The target is a G/T mismatch-specific thymine DNA glycosylase from Protostomia, possibly a single domain of it: KKKRDRFNGLTEEDVLKRTVPDLLSHNLDIIIIGSCPGLTAAYLGHHYAGPGNHFWKCLYLSGLIPEPMNASDDYKLKQYGIGFTNFVARCTKGSVEFSRREIKEGIESLTEKIQMYKPKIAVFNGKGIYEVFCNHKNFYIGKQPETFPSTNTVVYVMPSSSARCSQLPRASDKVPFFVALRKLRDHLLGCLPHLEEGEVVF

The starting binder is a nanobody, numbered sequentially along its chain: QVQLVESGGGLVQAGGSLRLSCAASGFIFNFRPMAWYRQAPGKEREWVAAISGNGDETKYADSVKGRFTISRDNAKNTVYLQMNSLKPEDTAVYYCYVRGRRKYWGQGTQVTVSA

In silico complex, binder last:
Amino acid sequence: KKKRDRFNGLTEEDVLKRTVPDLLSHNLDIIIIGSCPGLTAAYLGHHYAGPGNHFWKCLYLSGLIPEPMNASDDYKLKQYGIGFTNFVARCTKGSVEFSRREIKEGIESLTEKIQMYKPKIAVFNGKGIYEVFCNHKNFYIGKQPETFPSTNTVVYVMPSSSARCSQLPRASDKVPFFVALRKLRDHLLGCLPHLEEGEVVF
Amino acid sequence: QVQLVESGGGLVQAGGSLRLSCAASGFIFNFRPMAWYRQAPGKEREWVAAISGNGDETKYADSVKGRFTISRDNAKNTVYLQMNSLKPEDTAVYYCYVRGRRKYWGQGTQVTVSA
Repeated sequence: KKKRDRFNGLTEEDVLKRTVPDLLSHNLDIIIIGSCPGLTAAYLGHHYAGPGNHFWKCLYLSGLIPEPMNASDDYKLKQYGIGFTNFVARCTKGSVEFSRREIKEGIESLTEKIQMYKPKIAVFNGKGIYEVFCNHKNFYIGKQPETFPSTNTVVYVMPSSSARCSQLPRASDKVPFFVALRKLRDHLLGCLPHLEEGEVVF
Repeated sequence: QVQLVESGGGLVQAGGSLRLSCAASGFIFNFRPMAWYRQAPGKEREWVAAISGNGDETKYADSVKGRFTISRDNAKNTVYLQMNSLKPEDTAVYYCYVRGRRKYWGQGTQVTVSA
């Protein structure tokens, strides 16, 4: 209720009108798919900028990037083969249900992006967004048996990096999922030809 | 342009040691996982060892585990393979490997282990 100055004079209503631009290119190893921007991310214009989001810490601790970085560095990750998008572009305050229209448009938009850029791996950062995307709940966390529709892109699902993920409250709880993602990437690069299912499926 | 240059191969008696080096250029080295492969005459190229981009994780083929150590020096853009307790079965051309937009291999360095 207090927190009036965290947006330098802007209201939450003002910030909700902002978006975070996609950071995509060809030849990426990994595209990270978030659900939608939160208020802090939208205000700053950078992916996973929320103070409680464990994304950047886990990315470094897993070895997916070589040095500690934060959300203001998001545009630099293309050099490490990592890009960003969201399932829905609009900013939200948190726990939100997407309309049937938003879901349909999100699926269409995401599908077009993945088919265009063909990353080695499409990563759903959150069980919930993958559940909506595939319209069922019958899947394990990690590498999926099916590839992204009409592509050879491997699908990887992980729990949300947000601190609001009550099942995994600490960054350290999430690091194993990022380590498994790195192993999957290294495998697809040909450096790690033997990768057991138990290393990338949970 | 990605370039990988192996060195350090040679002839050694069984039980001996060699250290292979791979000098790398043309890509962001400290991010990329690297690997060693080898190929004996008449056989398919086989994976030997891998190292993560930051060097914190290594993996080995069962046939070399405990005898070979992969390492990297990110300041020198170099990957190493320390080969101890060498056996005649280790005789092969050894190749450094990285994946960029495509697979890149060095020219290879010959290791010959005599009985």

The site on the target centres on a helix carrying Arg182, Lys183, Asp186 and Leu189, and the loop that follows, Gly190 to His194. Pro66, Gln79 and Tyr80 form a neighbouring patch, with Lys120 also nearby. All structures and binding outcomes here are computed, not measured.

In the first round, which word describes the predicted effect of Ser52Ala/Tyr97Leu? Binder Ser52, in CDR2, grazes target Arg182, while Tyr97, in CDR3, lies against target Leu189, Gly190 and Cys191 and hydrogen-bonds to the Leu189 backbone.

Decline, and a large one. No reliable pose emerges. Leucine cannot make the tyrosine's hydrogen bond, a plausible cause, but the two substitutions are not tested separately.

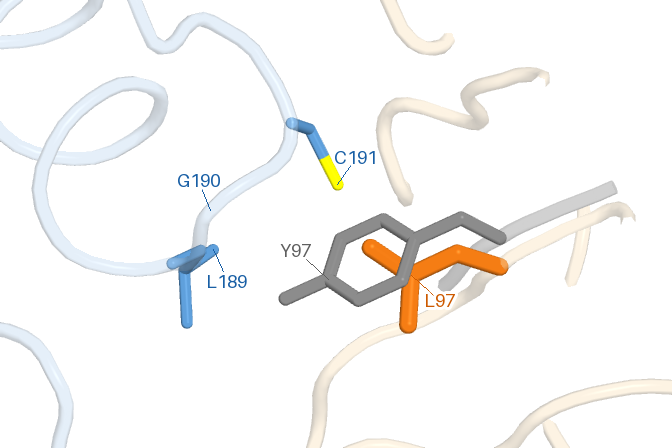
Tyr97Leu beside target Leu189, Gly190 and Cys191, with the old side chain gray, the new one orange and the target's residues blue. The close-ups each come from a single predicted structure, whose polar contacts are dashed; the text goes by what most predictions agree on, which may be fewer bonds.

What does Asn30Phe/Tyr97Trp do to the starting design's binding? Binder Asn30, in CDR1, rests on target Pro66, and Tyr97 holds target Leu189 to Cys191.

Predicted binding strength falls sharply, again without a trustworthy pose. Tryptophan is aromatic but bulkier and lacks the hydroxyl. Both replacements of Tyr97 fare badly, suggesting that tyrosine fits specifically, although Phe30 may share the blame here.

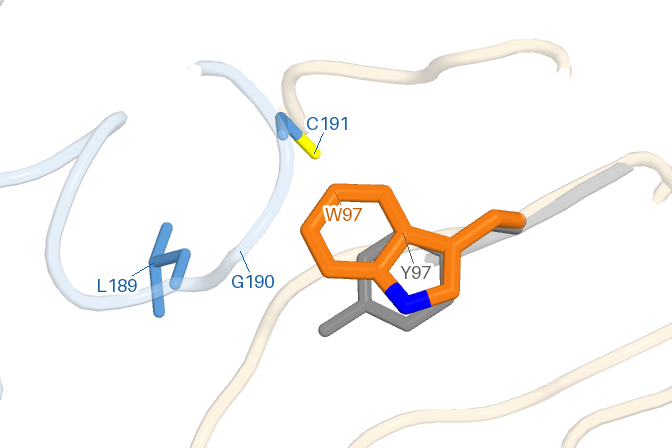
Tyr97Trp, laid onto the earlier design's pose, with target Leu189, Gly190 and Cys191.

Would Ala35Ile count as affinity maturation? Binder Ala35, in CDR1, sits against target Cys191.

No, it greatly erodes predicted affinity, and the complex cannot be placed with confidence. A branched side chain probably needs more room than this spot offers.

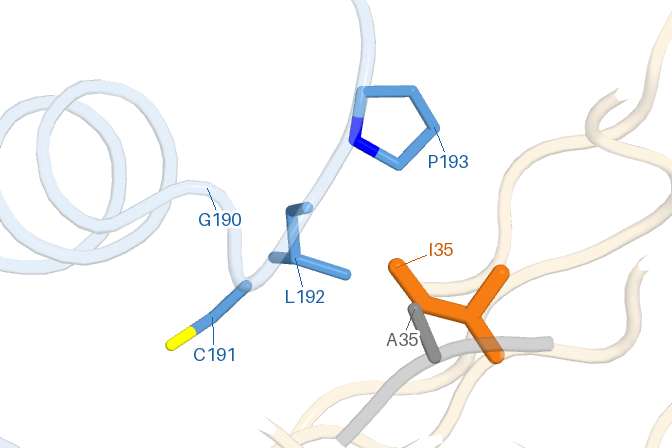
Ala35Ile with target Gly190, Cys191, Leu192 and Pro193.

Before we order Glu57Asp/Arg99Asn, does it hurt binding? Binder Glu57, in CDR2, forms a salt bridge with target Arg182. Arg99, in CDR3, touches target Leu189 and lies near the similarly charged Lys120.

No, it is predicted to help greatly, and both substitutions enter the running best. Asp57 keeps the salt bridge. Asn99 still touches Leu189, adds a hydrogen bond to its backbone and removes the positive charge near Lys120. That relief and the new bond plausibly help, but this round cannot divide the credit.

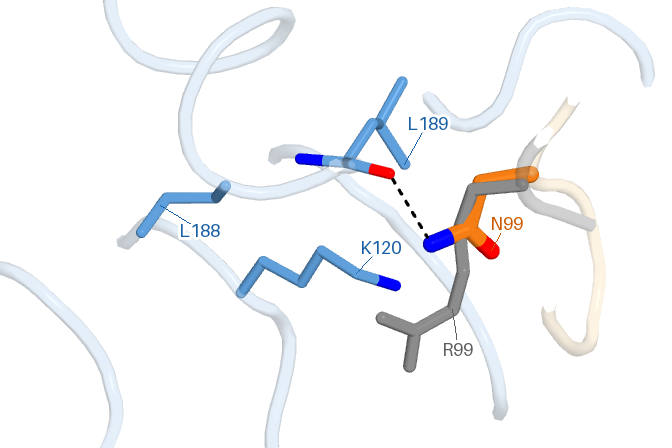
Arg99Asn with target Lys120, Leu188 and Leu189.

True or false: Asp57Glu would outperform the running best? This reverses only the substitution at binder position 57, where aspartate pairs with target Arg182.

False, it is predicted to underperform. Glutamate reaches both Arg182 and Lys183 on the target, so an extra salt bridge does not guarantee a gain. The shorter aspartate may hold its charge in place with less loss of flexibility.

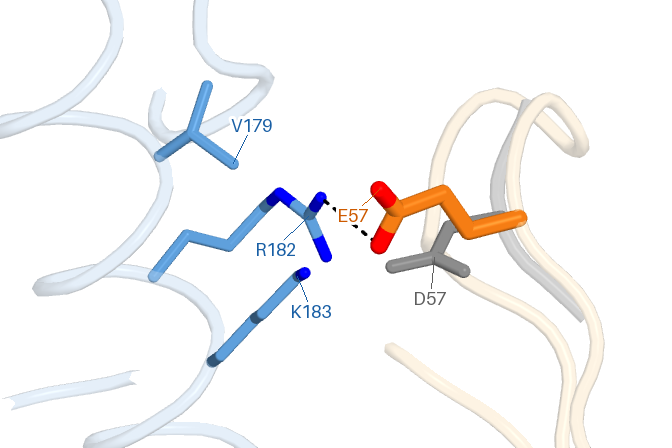
Asp57Glu with target Val179, Arg182 and Lys183.

True or false: Phe31Val changes binding very little? In the running best, binder Phe31, in CDR1, leans on target Pro66 and Tyr80.

False; predicted binding improves, and Val31 is carried forward. Valine retains both contacts and also meets target Ile65. A compact hydrophobic group may settle into this patch more easily than a ring.

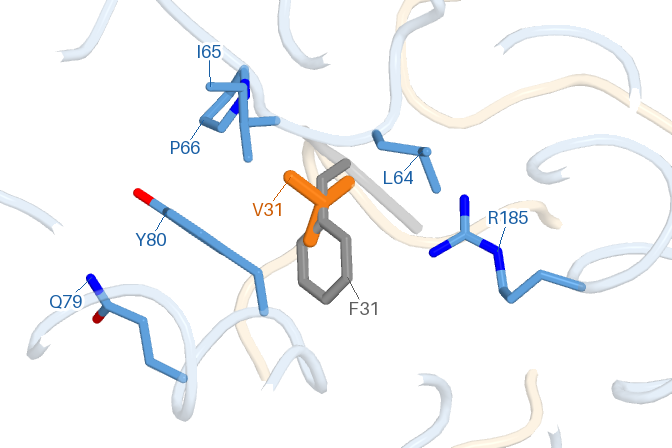
Phe31Val with target Ile65, Pro66, Tyr80 and their neighbours.

What is the predicted consequence of Gly53Ala? Binder Gly53, in CDR2, has no lasting contact with the target.

None to speak of, so glycine stays. Alanine makes no steady contact either. Binder Val31 loses its touch on target Ile65, which suggests that this contact matters little.

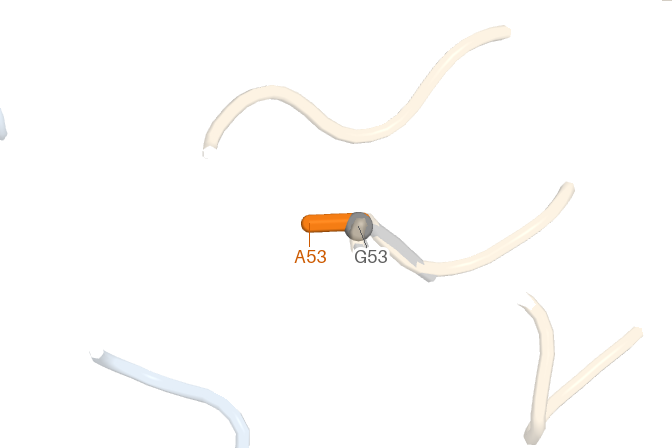
Gly53Ala, with no target residue close enough to draw.

How does Asn30Gly/Arg101Asn affect binding strength? Binder Asn30 rests on target Pro66, and Arg101, in CDR3, just brushes target Asn27.

Predicted strength is essentially unaffected, and neither substitution is kept. Gly30 gives up the Pro66 contact, while Asn101 still brushes Asn27. Both positions seem peripheral, unless their effects cancel.

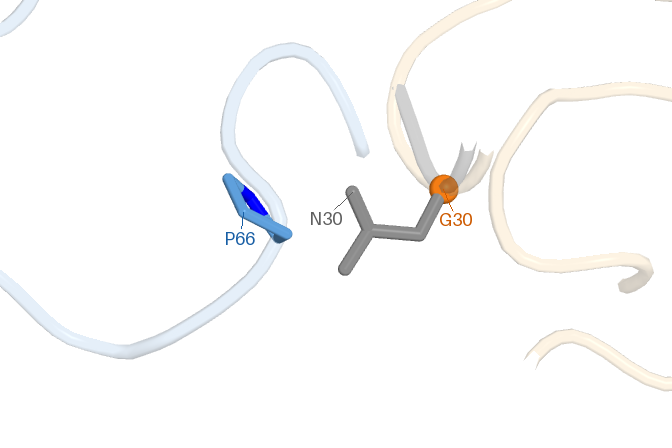
Asn30Gly with target Pro66.

Is Lys103Glu an affinity-maturing change? Binder Lys103, in CDR3, makes no consistent target contact.

No, predicted affinity stays flat, and lysine remains. Glutamate finds no partner either, so the reversed charge is probably too far from the target to matter.

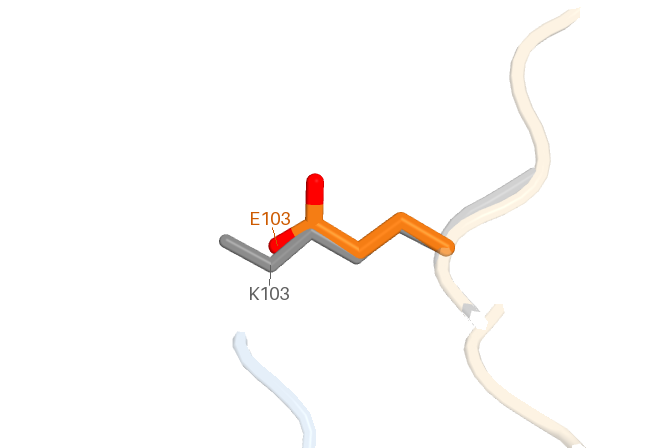
Lys103Glu, with no target residue near enough to show.

Would putting Asp57His on the order sheet cost us binding? Binder Asp57 supplies the salt bridge to target Arg182.

Yes, predicted binding suffers badly. Histidine only skims target Arg182 and Lys183, and a new contact between binder Arg32 and target Leu189 does not compensate. Losing the negative charge beside two basic residues is the likely cause.

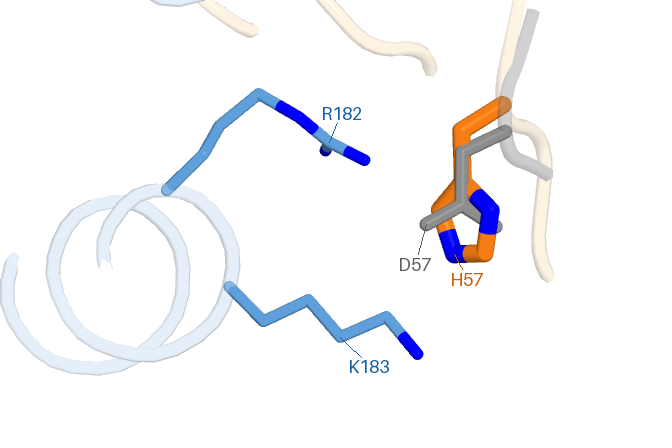
Asp57His with target Arg182 and Lys183.

True or false: Asn99Val would beat the running best? Binder Asn99 both touches target Leu189 and hydrogen-bonds to its backbone.

False, it is predicted to fall far behind. Valine keeps the touch but loses the hydrogen bond, and binder Tyr97 no longer packs against Leu189. Since valine also avoids a positive charge near target Lys120, neutrality alone seems insufficient: the polar amide appears to matter.

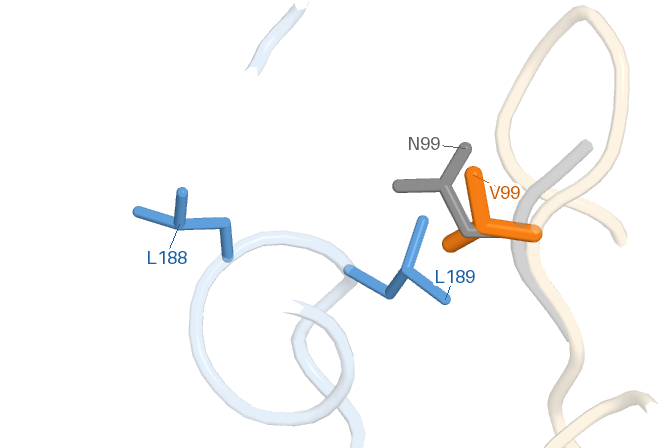
Asn99Val with target Leu188 and Leu189.

True or false: Asn30Gln makes little difference to binding? Binder Asn30 contacts target Pro66.

True, the two are predicted to be about level, so asparagine stays. The longer amide rests on the same proline, consistent with a tolerant position at the rim.

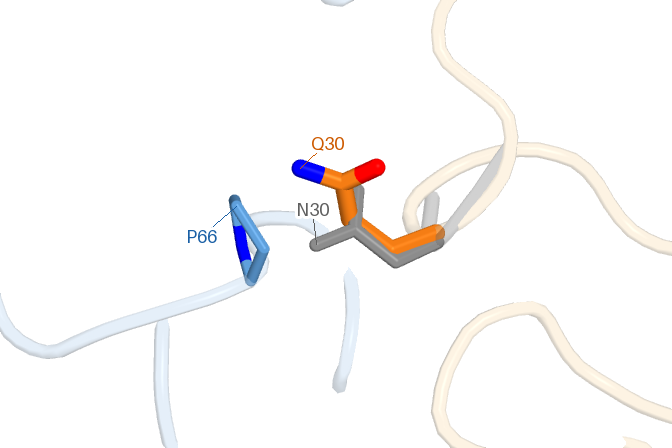
Asn30Gln with target Pro66.

Which verdict sums up the predicted effect of Gly100Asp? Binder Gly100, in CDR3, makes only glancing contact with target Lys120.

Improvement, and Asp100 joins the running best. It has no steady target contact, so the contacts do not explain the gain. Longer-range attraction to Lys120 or a less flexible loop is possible, but neither is demonstrated.

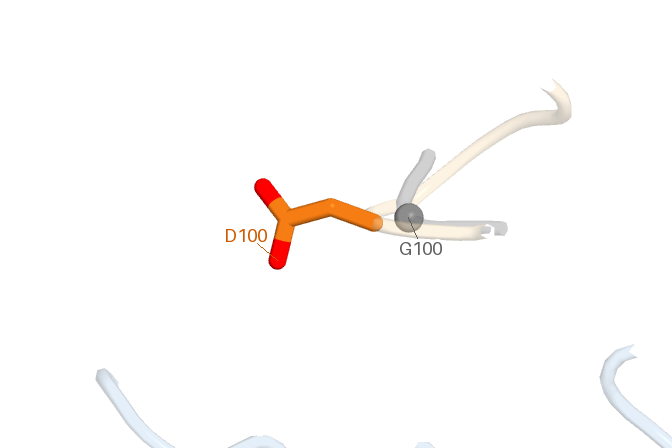
Gly100Asp, with no target residue within drawing range.

What impact does Ser52Tyr have on binding strength? Binder Ser52 lightly touches target Arg182 and Asp186.

Predicted strength drops steeply. Tyrosine presses on target Asp186 and Cys191 and hydrogen-bonds to the Cys191 backbone. However, binder Ala35 loses its contact with Cys191, and binder Trp47 and Asn99 lose their hydrogen bonds to the target backbone. The large ring apparently makes its own contacts by displacing more valuable ones.

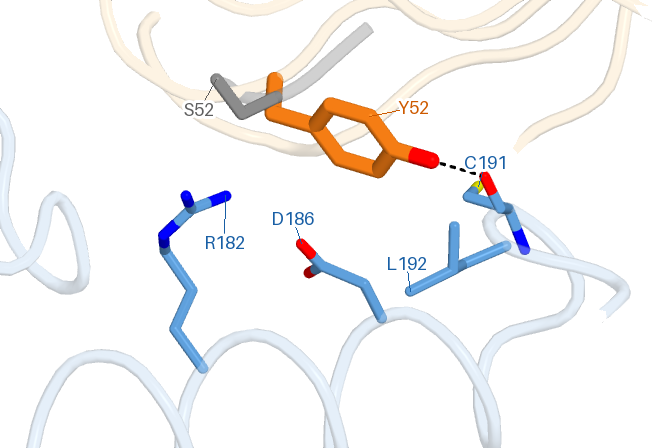
Ser52Tyr with target Arg182, Asp186, Cys191 and Leu192.

Does Ala35Ile mature affinity when made in the current running best? Binder Ala35 still sits against target Cys191.

No, predicted affinity erodes severely. This time there is a pose to inspect, with isoleucine against target Gly190 and Cys191. Binder Tyr37, Trp47 and Tyr97 lose their hydrogen bonds to the backbones of target Gly190, Cys191 and Leu189, respectively. Trp47 bonds to Gly190 instead, and binder Arg101 to the backbone of target Lys78. The added bulk seems to push the target loop out of register.

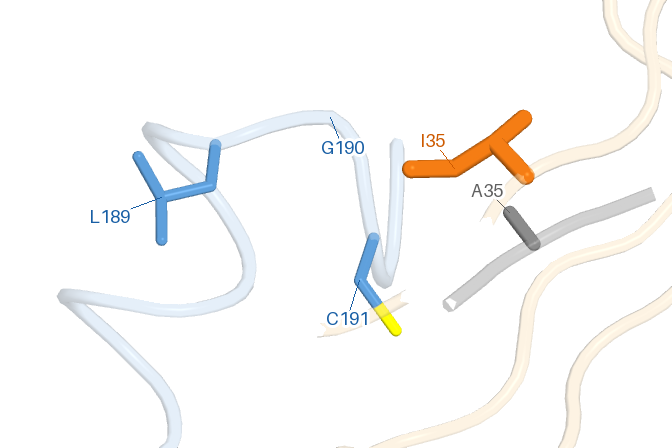
Ala35Ile with target Leu189, Gly190 and Cys191.

If we order Asp57Glu/Asn99Arg, should we expect binding to suffer? Binder Asp57 pairs with target Arg182, and Asn99 hydrogen-bonds to the backbone of target Leu189.

Yes, restoring these starting residues weakens predicted binding. Glu57 bridges to target Arg182 and Lys183, and binder Lys59 gains a salt bridge with target Glu199. But Arg99 touches Leu189 without the hydrogen bond and brings positive charge up against target Lys120. Binder Arg32 also loses its bond to the target Tyr80 backbone, and Tyr97 its packing on Leu189. Glu57 alone was already unfavorable, so arginine's share is uncertain.

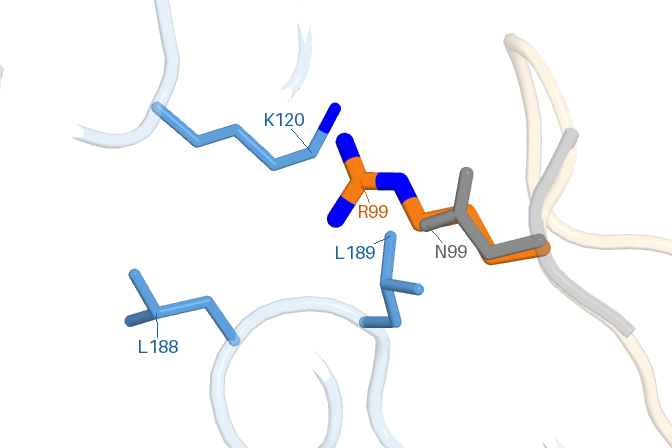
Asn99Arg with target Lys120, Leu188 and Leu189.

The best design overall carries Phe31Val/Glu57Asp/Arg99Asn/Gly100Asp. It has a confidently modelled interface and is predicted to bind far better than the start: QVQLVESGGGLVQAGGSLRLSCAASGFIFNVRPMAWYRQAPGKEREWVAAISGNGDDTKYADSVKGRFTISRDNAKNTVYLQMNSLKPEDTAVYYCYVNDRRKYWGQGTQVTVSA

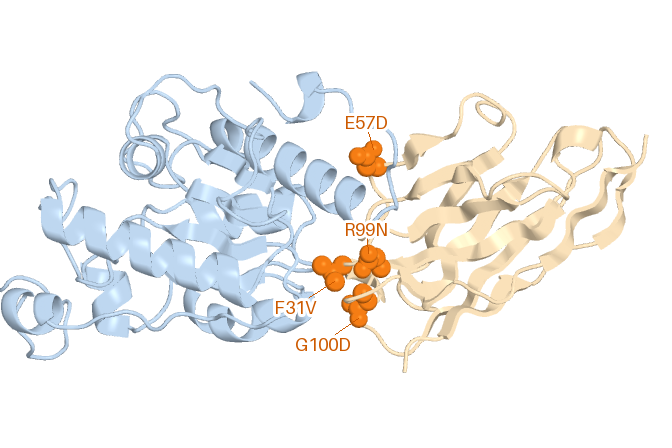
The final complex, with the target pale blue, the binder pale orange and the side chains that differ from the start shown as orange spheres.

The predictions favor a binder that hydrogen-bonds to the target's backbone from Leu189 to Cys191. Binder Tyr97 and Asn99 hold Leu189, while framework Tyr37 and Trp47 hold Gly190 and Cys191. Small residues at binder positions 35 and 52 appear to leave room for this network.

Around that core, the predictions favor a short acid at binder position 57 facing target Arg182, a compact hydrophobic residue at 31 against target Pro66 and Tyr80, and, for unclear reasons, aspartate at 100. Binder positions 30, 53, 101 and 103 tolerate some change without evident gain. They argue against bulk beside target Cys191, losing the charge at binder position 57, and giving up the amide at 99 or, less certainly, the tyrosine at 97.